Nanobody variants against a RelE/ParE family protein

The target is a plasmid stabilization system protein of the RelE/ParE family from Collinsella.

Target sequence: MAYRLSISREAQREYRDIVSYLVDVLRGPQAARHFMSEFERQVSIVRDQPEAFELCHLPELAARGYRSVAVMRYTVLYKVIADRVVIAHIFHQSQDYACLV

Starting nanobody: QLQLVESGGGLVQAGGSLRLSCTASGSVSGWGWFRQGPGKEREFVAYISKLFDFTYYADSVKGRFTISRDNAKNTLYLQMNSLKSEDTAVYYCAASRGHDFLNLVWGKGTRVTVSS

A model of the two together, with the target as the first chain:
């Protein structure tokens, strides 16, 4: 079964902020390219096999159907809704992000 | 093998405009523009994601340059407006094969010269 992929406006903004942080604050353009590469690789897996990754370890988000996949030190939250895979958020692994979803 | 061919470079007066093109021979995941000025290292200019509608620009070109793509022609564009002498450089198209943004494929470059 082929899933349609969509990326939320929030996730797109968070992606931009992460890339900007890695390039501008950490002065790490190679780290930014590594993040972009791993993001696309993991999202490709998610689109093709959305159940390949576990439900989010945070019970509130798991109960709402969120799954998670790691990209470097970031967590990508996504849901499967019918024939769609929605990339909902990208947070740093250290953030208390349950209250931000 | 993925090949990238740039065009559209030339001589232009400060304040002028140029549009660069880059045609890819195969599928790319994300691609963008870099430039190398005289006596300088190659630097990032602009990026556009194929996966979603995301663009990212170096601070030095924000508001003046616009990156875009035509998926039907497999072509990347860079519209350069309000050109300055410091924009003088060889502009390179670069793209990832698959998902590997660390090992980019590069074009031969197209020269842009901005005269006062």
């Amino acid at each position: 079964m082929a899933y349609r992929l969509s990326i939320s406006r929030e996730a797109q903004r968070e992606y931009r902020d992460i890339v900007s942080y890695l390039v501008d604050v950490l002065r790490g353009p190679q780290a930014a390219r590594h993040f972009m590469s791993e993001f696309e690789r993991q999202v490709s897996i998610v689109r093709d096999q959305p159940e390949a990754f576990e439900l989010c370890h945070l019970p509130e988000l798991a109960a709402r159907g969120y799954r998670s996949v790691a990209v470097m030190r970031y967590t990508v939250l996504y849901k499967v809704i019918a024939d769609r895979v929605v990339i909902a958020h990208i947070f740093h692994q250290s953030q208390d992000y349950a209250c931000l979803v | 093998q993925l090949q990238l061919v740039e065009s559209g470079g030339g001589l232009v007066q400060a304040g002028g405009s140029l549009r660069l093109s880059c045609t890819a021979s195969g599928s790319v995941s994300g691609w963008g523009w870099f430039r190398q000025g005289p006596g300088k290292e190659r630097e990032f200019v602009a990026y556009i994601s194929k996966l979603f509608d995301f663009t990212y620009y170096a601070d030095s070109v924000k508001g003046r340059f616009t990156i875009s793509r035509d998926n039907a022609k497999n072509t990347l564009y860079l519209q350069m407006n309000s050109l300055k002498s410091e924009d003088t450089a060889v502009y390179y198209c670069a793209a990832s094969r698959g998902h590997d943004f660390l090992n980019l494929v590069w074009g031969k470059g197209t020269r842009v010269t901005v005269s006062s």

All structures and effects on binding described here are computed predictions, and none has been checked by experiment.

The first trial is S49V, at a binder serine that only grazes the target's E40. The variant ranks higher than the start and becomes the working design. Valine lightly brushes target Y15 and M36 as well as E40, so it probably fills a little space beside nonpolar surface that serine leaves open.

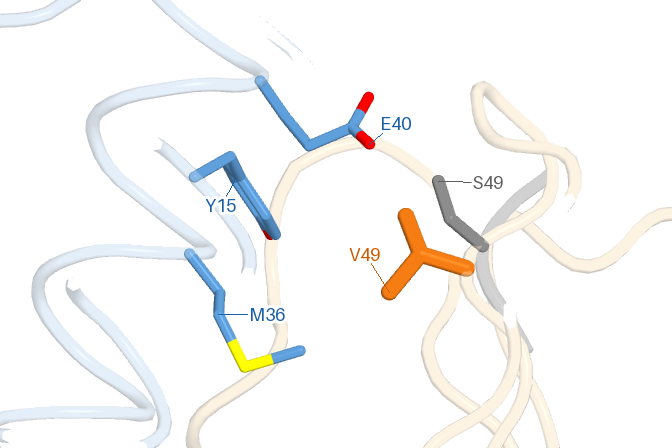
S49V beside target Y15, M36 and E40, with the old side chain in gray, the new one in orange and target residues in blue. In every panel, a dashed line is a polar contact in that particular model; some don't hold up in repeat predictions, and the text doesn't count them.

Next, F54E/F101S replaces two binder rings: F54 lies against target Q12 and R16, while F101 covers target M36, S37 and E40 and makes a backbone hydrogen bond to S37. This pair ranks far lower, and no reliable pose emerges. Losing so much nonpolar surface is a plausible cause, though the cost cannot be divided between the replacements.

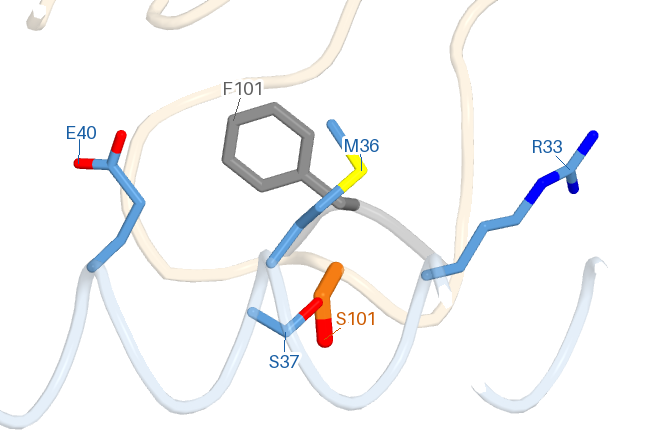
F101S with target R33, M36, S37 and E40, the variant overlaid on the earlier design's pose.

Y56L changes a binder tyrosine that rests on R16 and V19 in a target helix. It ranks lower than the working design. Leucine meets target V23 instead, binder Y47 and L51 come off target M36 and E40 respectively, and binder D59 approaches the like charge of target D24. The longer aromatic side chain may help seat this edge of the nanobody.

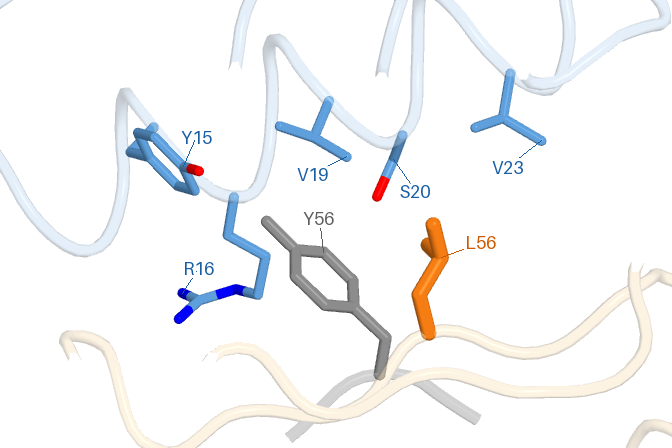
Y56L near target Y15, R16, V19, S20 and V23.

V49Q/F52L alters both the valine that brushes target Y15, M36 and E40 and the phenylalanine lodged among target I7, Q12, Y15 and F39. The result ranks lower. Binder Q49 hydrogen bonds to Y15 and E40, while L52 keeps the ring's partners except Q12. The new bonds may not repay the cost of taking an amide out of water, or leucine may fit its pocket less well.

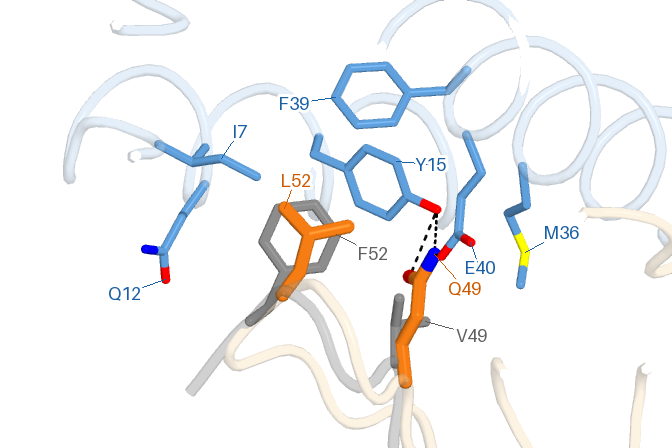
V49Q and F52L among target I7, Q12, Y15, M36, F39 and E40.

F52M/H99T pairs a replacement of that same phenylalanine with one at binder H99, which lies against target E40 and R41 and has a backbone hydrogen bond to S37. The variant ranks far higher, and both replacements join V49 in the working design. M52 and T99 keep their predecessors' partners. Elsewhere, binder F54 gains target V19 and binder Y56 gains target V23, although binder Y47 leaves target M36 and binder D59 nears target D24. Flexible methionine may settle into the pocket better than a rigid ring, but the contacts do not clearly explain the gain, and neither replacement can take sole credit.

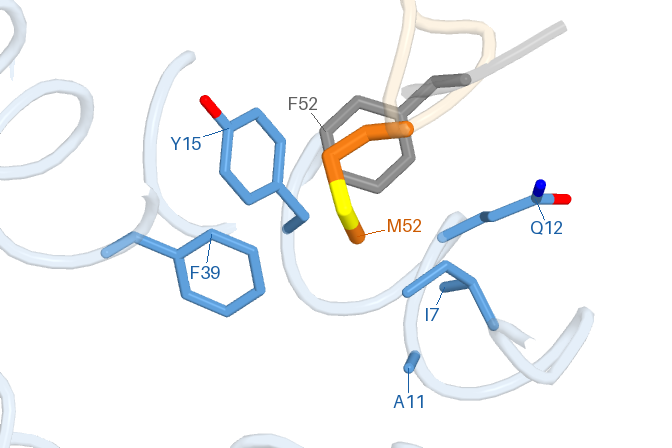
F52M among target I7, A11, Q12, Y15 and F39.

V49A trims the binder valine, still only in glancing contact with target Y15, M36 and E40. The design ranks far lower and cannot be placed on the target with confidence. Such light contacts hardly predict so large an effect, but valine has now outranked both serine and alanine, which suggests that its branched bulk fills space or supports neighboring binder residues.

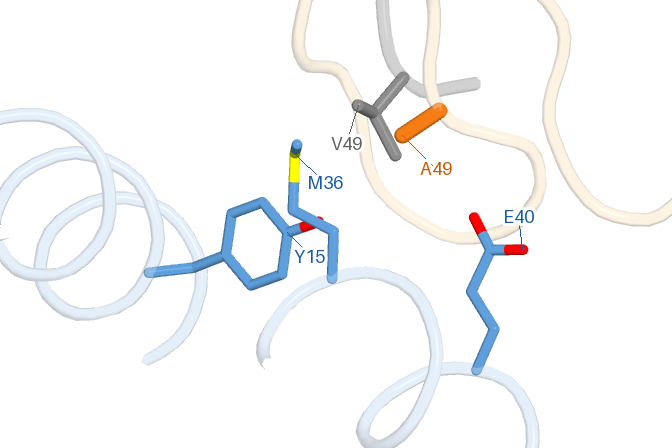
V49A beside target Y15, M36 and E40.

In F101H, the outgoing binder ring covers target M36, S37 and E40, and the residue makes backbone hydrogen bonds to R33 and S37. Histidine ranks lower. It keeps those bonds and adds one to E40, but stops packing against S37. Binder T99 also loses its bond to target S37 and binder L51 leaves target I7, while binder V49 closes on target M36. A nonpolar face seems to be worth more here than an extra hydrogen bond.

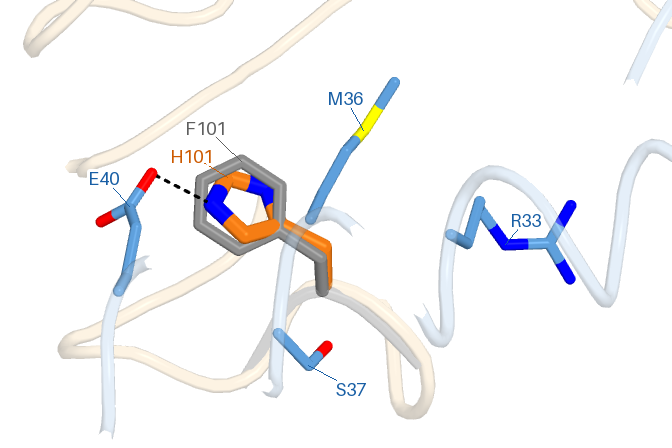
F101H with target R33, M36, S37 and E40.

The next trial, L51Y, replaces a binder leucine that sits against target I7 and E40. It ranks far lower, with no dependable model of the complex. Tyrosine is longer, stiffer and more polar at its tip, and there may be no room for it here.

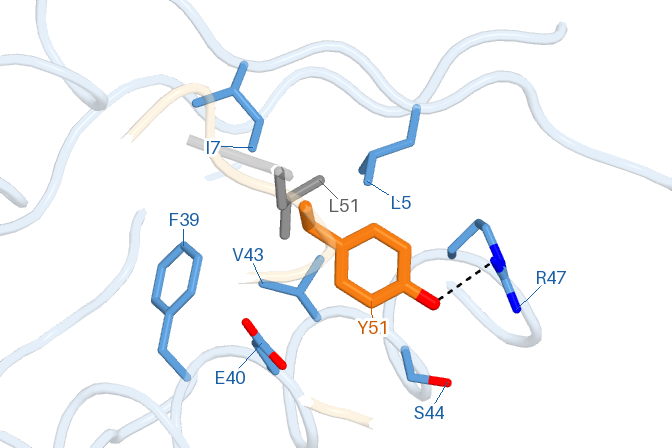
L51Y near target L5, I7, F39, E40, V43, S44 and R47.

M52I/F54V puts two beta-branched residues close together in the binder. The methionine occupies the pocket of target I7, Q12, Y15 and F39, and the phenylalanine lies over target Y15, R16 and V19. Together the replacements rank far lower and leave the pose uncertain. Branching near the backbone could alter the loop's shape, but this trial cannot tell whether one replacement or the combination is responsible.

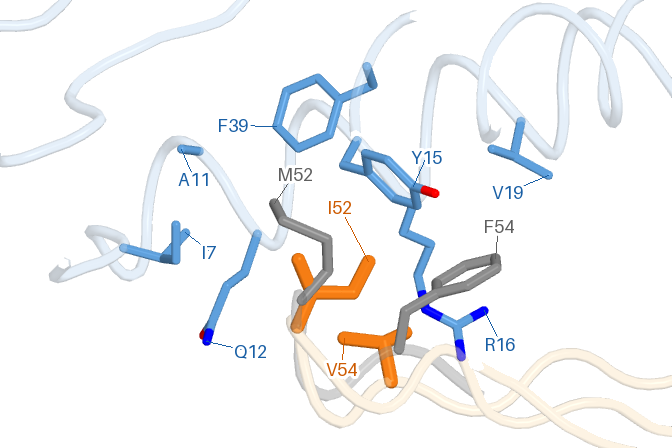
M52I and F54V with target I7, A11, Q12, Y15, R16, V19 and F39, the variant overlaid on the earlier design's pose.

F54L/T99L introduces leucine in place of both the ring over target Y15, R16 and V19 and the threonine that meets target S37, E40 and R41. This variant ranks below the working design. Binder L54 keeps Y15 and R16, but L99 retains only E40, giving up R41 and the bond to S37. Binder F101 and L102 also lose their backbone bonds to target R33, despite some new packing by binder Y47 and L51. The lost hydrogen bonds are a likely cost, although neither replacement is tested alone.

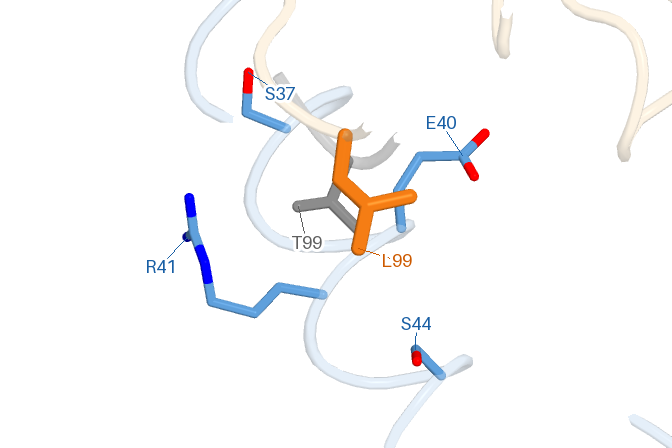
T99L beside target S37, E40, R41 and S44.

V49S/T99F exchanges the valine near target Y15, M36 and E40 for serine, and the threonine on target S37, E40 and R41 for phenylalanine. It ranks far lower and yields no trustworthy pose. Serine has already ranked below valine at position 49, and a large nonpolar ring beside the charged E40 and R41 may add to the penalty.

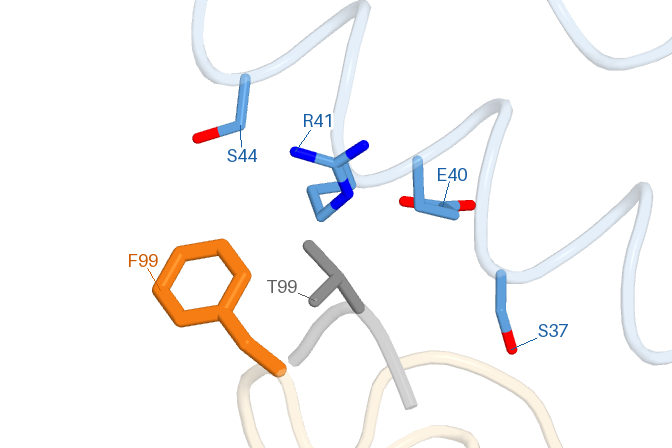
T99F with target S37, E40, R41 and S44, the variant overlaid on the earlier design's pose.

F54W/L102D enlarges the binder ring over target Y15, R16 and V19 and replaces binder L102, which leans on target R33 and H34 and has backbone hydrogen bonds to R33 and S37. The pair ranks far lower, and its placement is unresolved. Aspartate could in principle pair with R33, but it gives up leucine's nonpolar surface, and tryptophan may crowd the helix carrying Y15. Either could account for the drop.

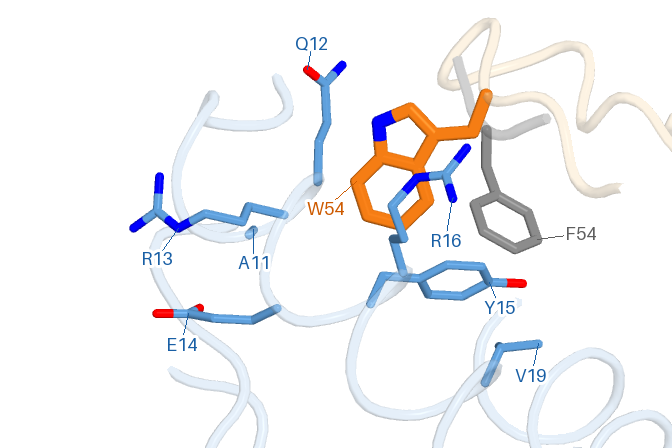
F54W with target A11, Q12, R13, E14, Y15, R16 and V19, the variant overlaid on the earlier design's pose.

M52L/L104W changes the methionine among target I7, Q12, Y15 and F39, along with a binder leucine that scarcely reaches target R33. The design ranks far lower, and the nanobody shifts on the target. Binder W104 lies against target R33 and M36 and hydrogen bonds to S37, while binder L52 trades target Q12 and Y15 for L5, S6 and V43. Binder F34 and Y47 gain contacts, but L51 loses target I7 and E40, and F54 loses target R16. The new contacts apparently come at the expense of a better overall fit, and either replacement might drive the move.

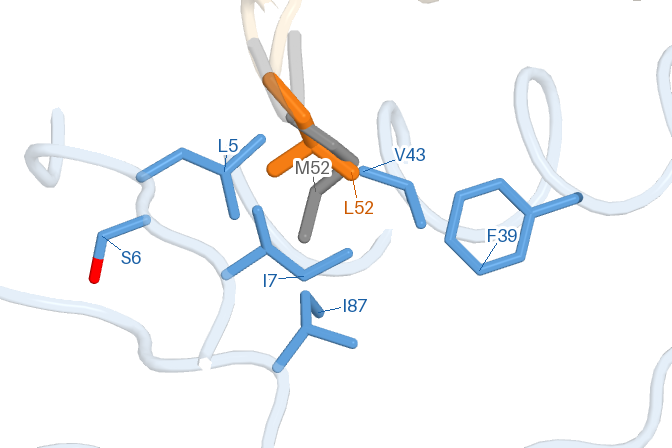
M52L with target L5, S6, I7, F39, V43 and I87, the old binder overlaid on the new pose.

M52I is then tried by itself, in the same pocket of target I7, Q12, Y15 and F39. Isoleucine ranks lower than methionine. It makes a backbone hydrogen bond to Q12 but no longer packs against that residue, and neighboring binder L51 moves from target I7 to F39 and V43. The shorter, branched side chain probably cannot follow the pocket as methionine does.

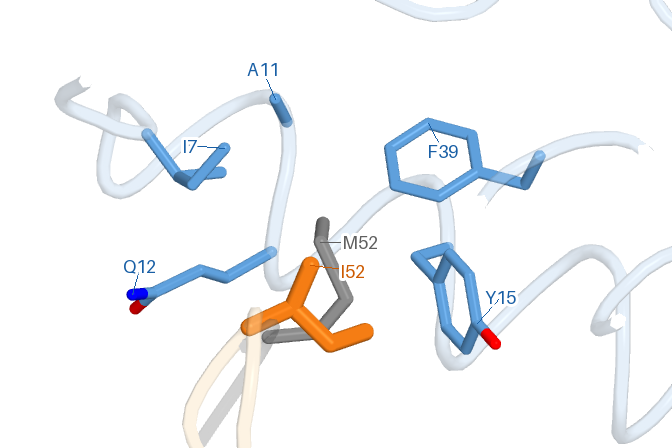
M52I among target I7, A11, Q12, Y15 and F39.

F101R places a positive charge where the binder's phenylalanine covers target M36, S37 and E40. It ranks far lower, without a credible pose. A salt bridge to E40 is conceivable, but arginine is a poor substitute for a nonpolar ring over M36, and target R33 brings a like charge nearby. As with histidine, the site appears to prefer packing to added polarity.

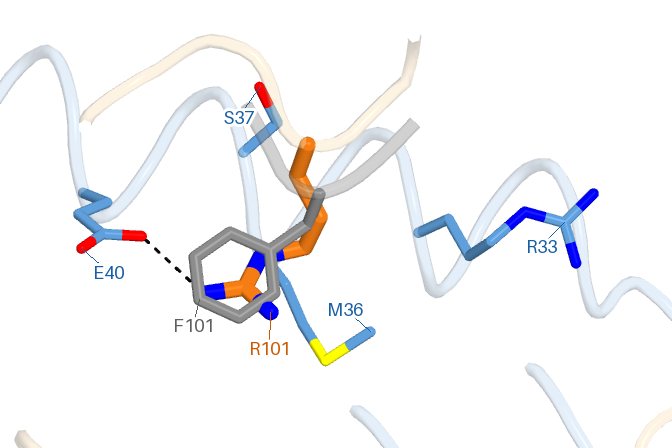
F101R with target R33, M36, S37 and E40.

F54V, now on its own, removes the binder ring that spans target Y15, R16 and V19. The variant ranks higher and becomes the working design. Valine keeps Y15 and R16 and lets go of V19, while binder V49 now packs against target Y15 and M36 and binder M52 reaches target A11. A smaller residue here may let its neighbors sit closer. Since M52I alone causes a smaller drop than M52I/F54V, the benefit of valine seems to depend on what occupies position 52.

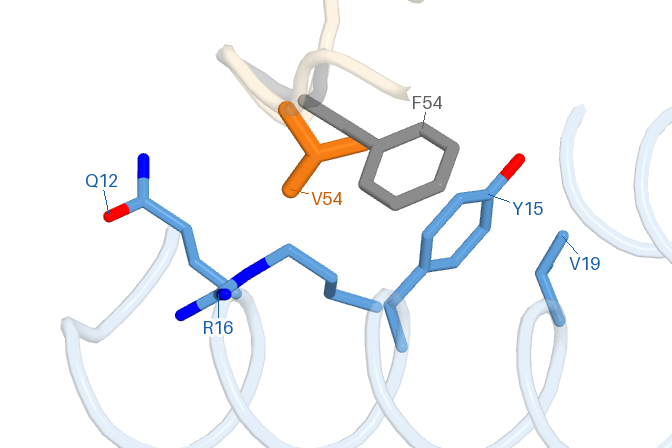
F54V beside target Q12, Y15, R16 and V19.

M52Y replaces a binder methionine that now touches target I7, A11, Q12, Y15 and F39 and has a backbone hydrogen bond to Q12. Tyrosine ranks far lower, and no well-defined complex results. Phenylalanine fits this pocket in the earlier designs, so a ring alone is unlikely to be the explanation. The added hydroxyl may lack room or a partner, particularly with V54 in place.

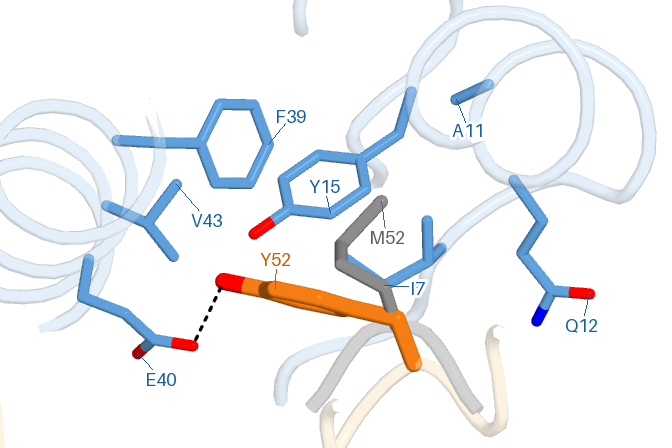
M52Y among target I7, A11, Q12, Y15, F39, E40 and V43.

The best design overall carries S49V/F52M/F54V/H99T. It ranks far higher than the start, and its interface is predicted with confidence.

Final sequence: QLQLVESGGGLVQAGGSLRLSCTASGSVSGWGWFRQGPGKEREFVAYIVKLMDVTYYADSVKGRFTISRDNAKNTLYLQMNSLKSEDTAVYYCAASRGTDFLNLVWGKGTRVTVSS

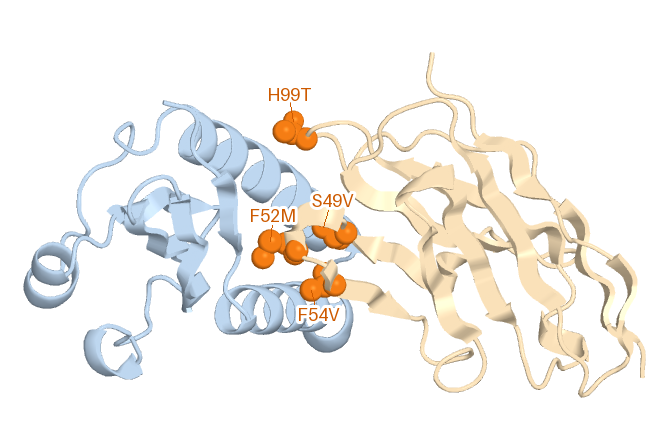
The whole final complex, with the target in pale blue, the binder in pale orange and the side chains that differ from the start as orange spheres.

Against this target, the predictions favor closely fitted nonpolar side chains in two groups. In the first, binder position 52 enters the pocket of target I7, A11, Q12, Y15 and F39, where flexible methionine outranks isoleucine and tyrosine. Around it they favor valine at 49 against target Y15 and M36, leucine at 51 against target I7, E40 and V43, and tyrosine at 56 over target R16 and V19. Compact valine suits position 54, on target Y15 and R16, when methionine is at 52.

The second group lies along the target helix running through R33 to R41. Here the favored design has a nonpolar ring at binder position 101, with threonine at 99 and leucine at 102, all making backbone hydrogen bonds to target R33 or S37. The preferences at 99 and 102 are less certain, because both come only from paired replacements.

For predicted binding, the things to avoid are shrinking binder position 49, putting tyrosine at 51 or 52, combining isoleucine at 52 with valine at 54, and trading the phenylalanine at 101 for a polar or charged group. Target E40 offers a polar partner, yet every variant that gains a hydrogen bond to it ranks lower, so the predictions favor preserving the packing around it.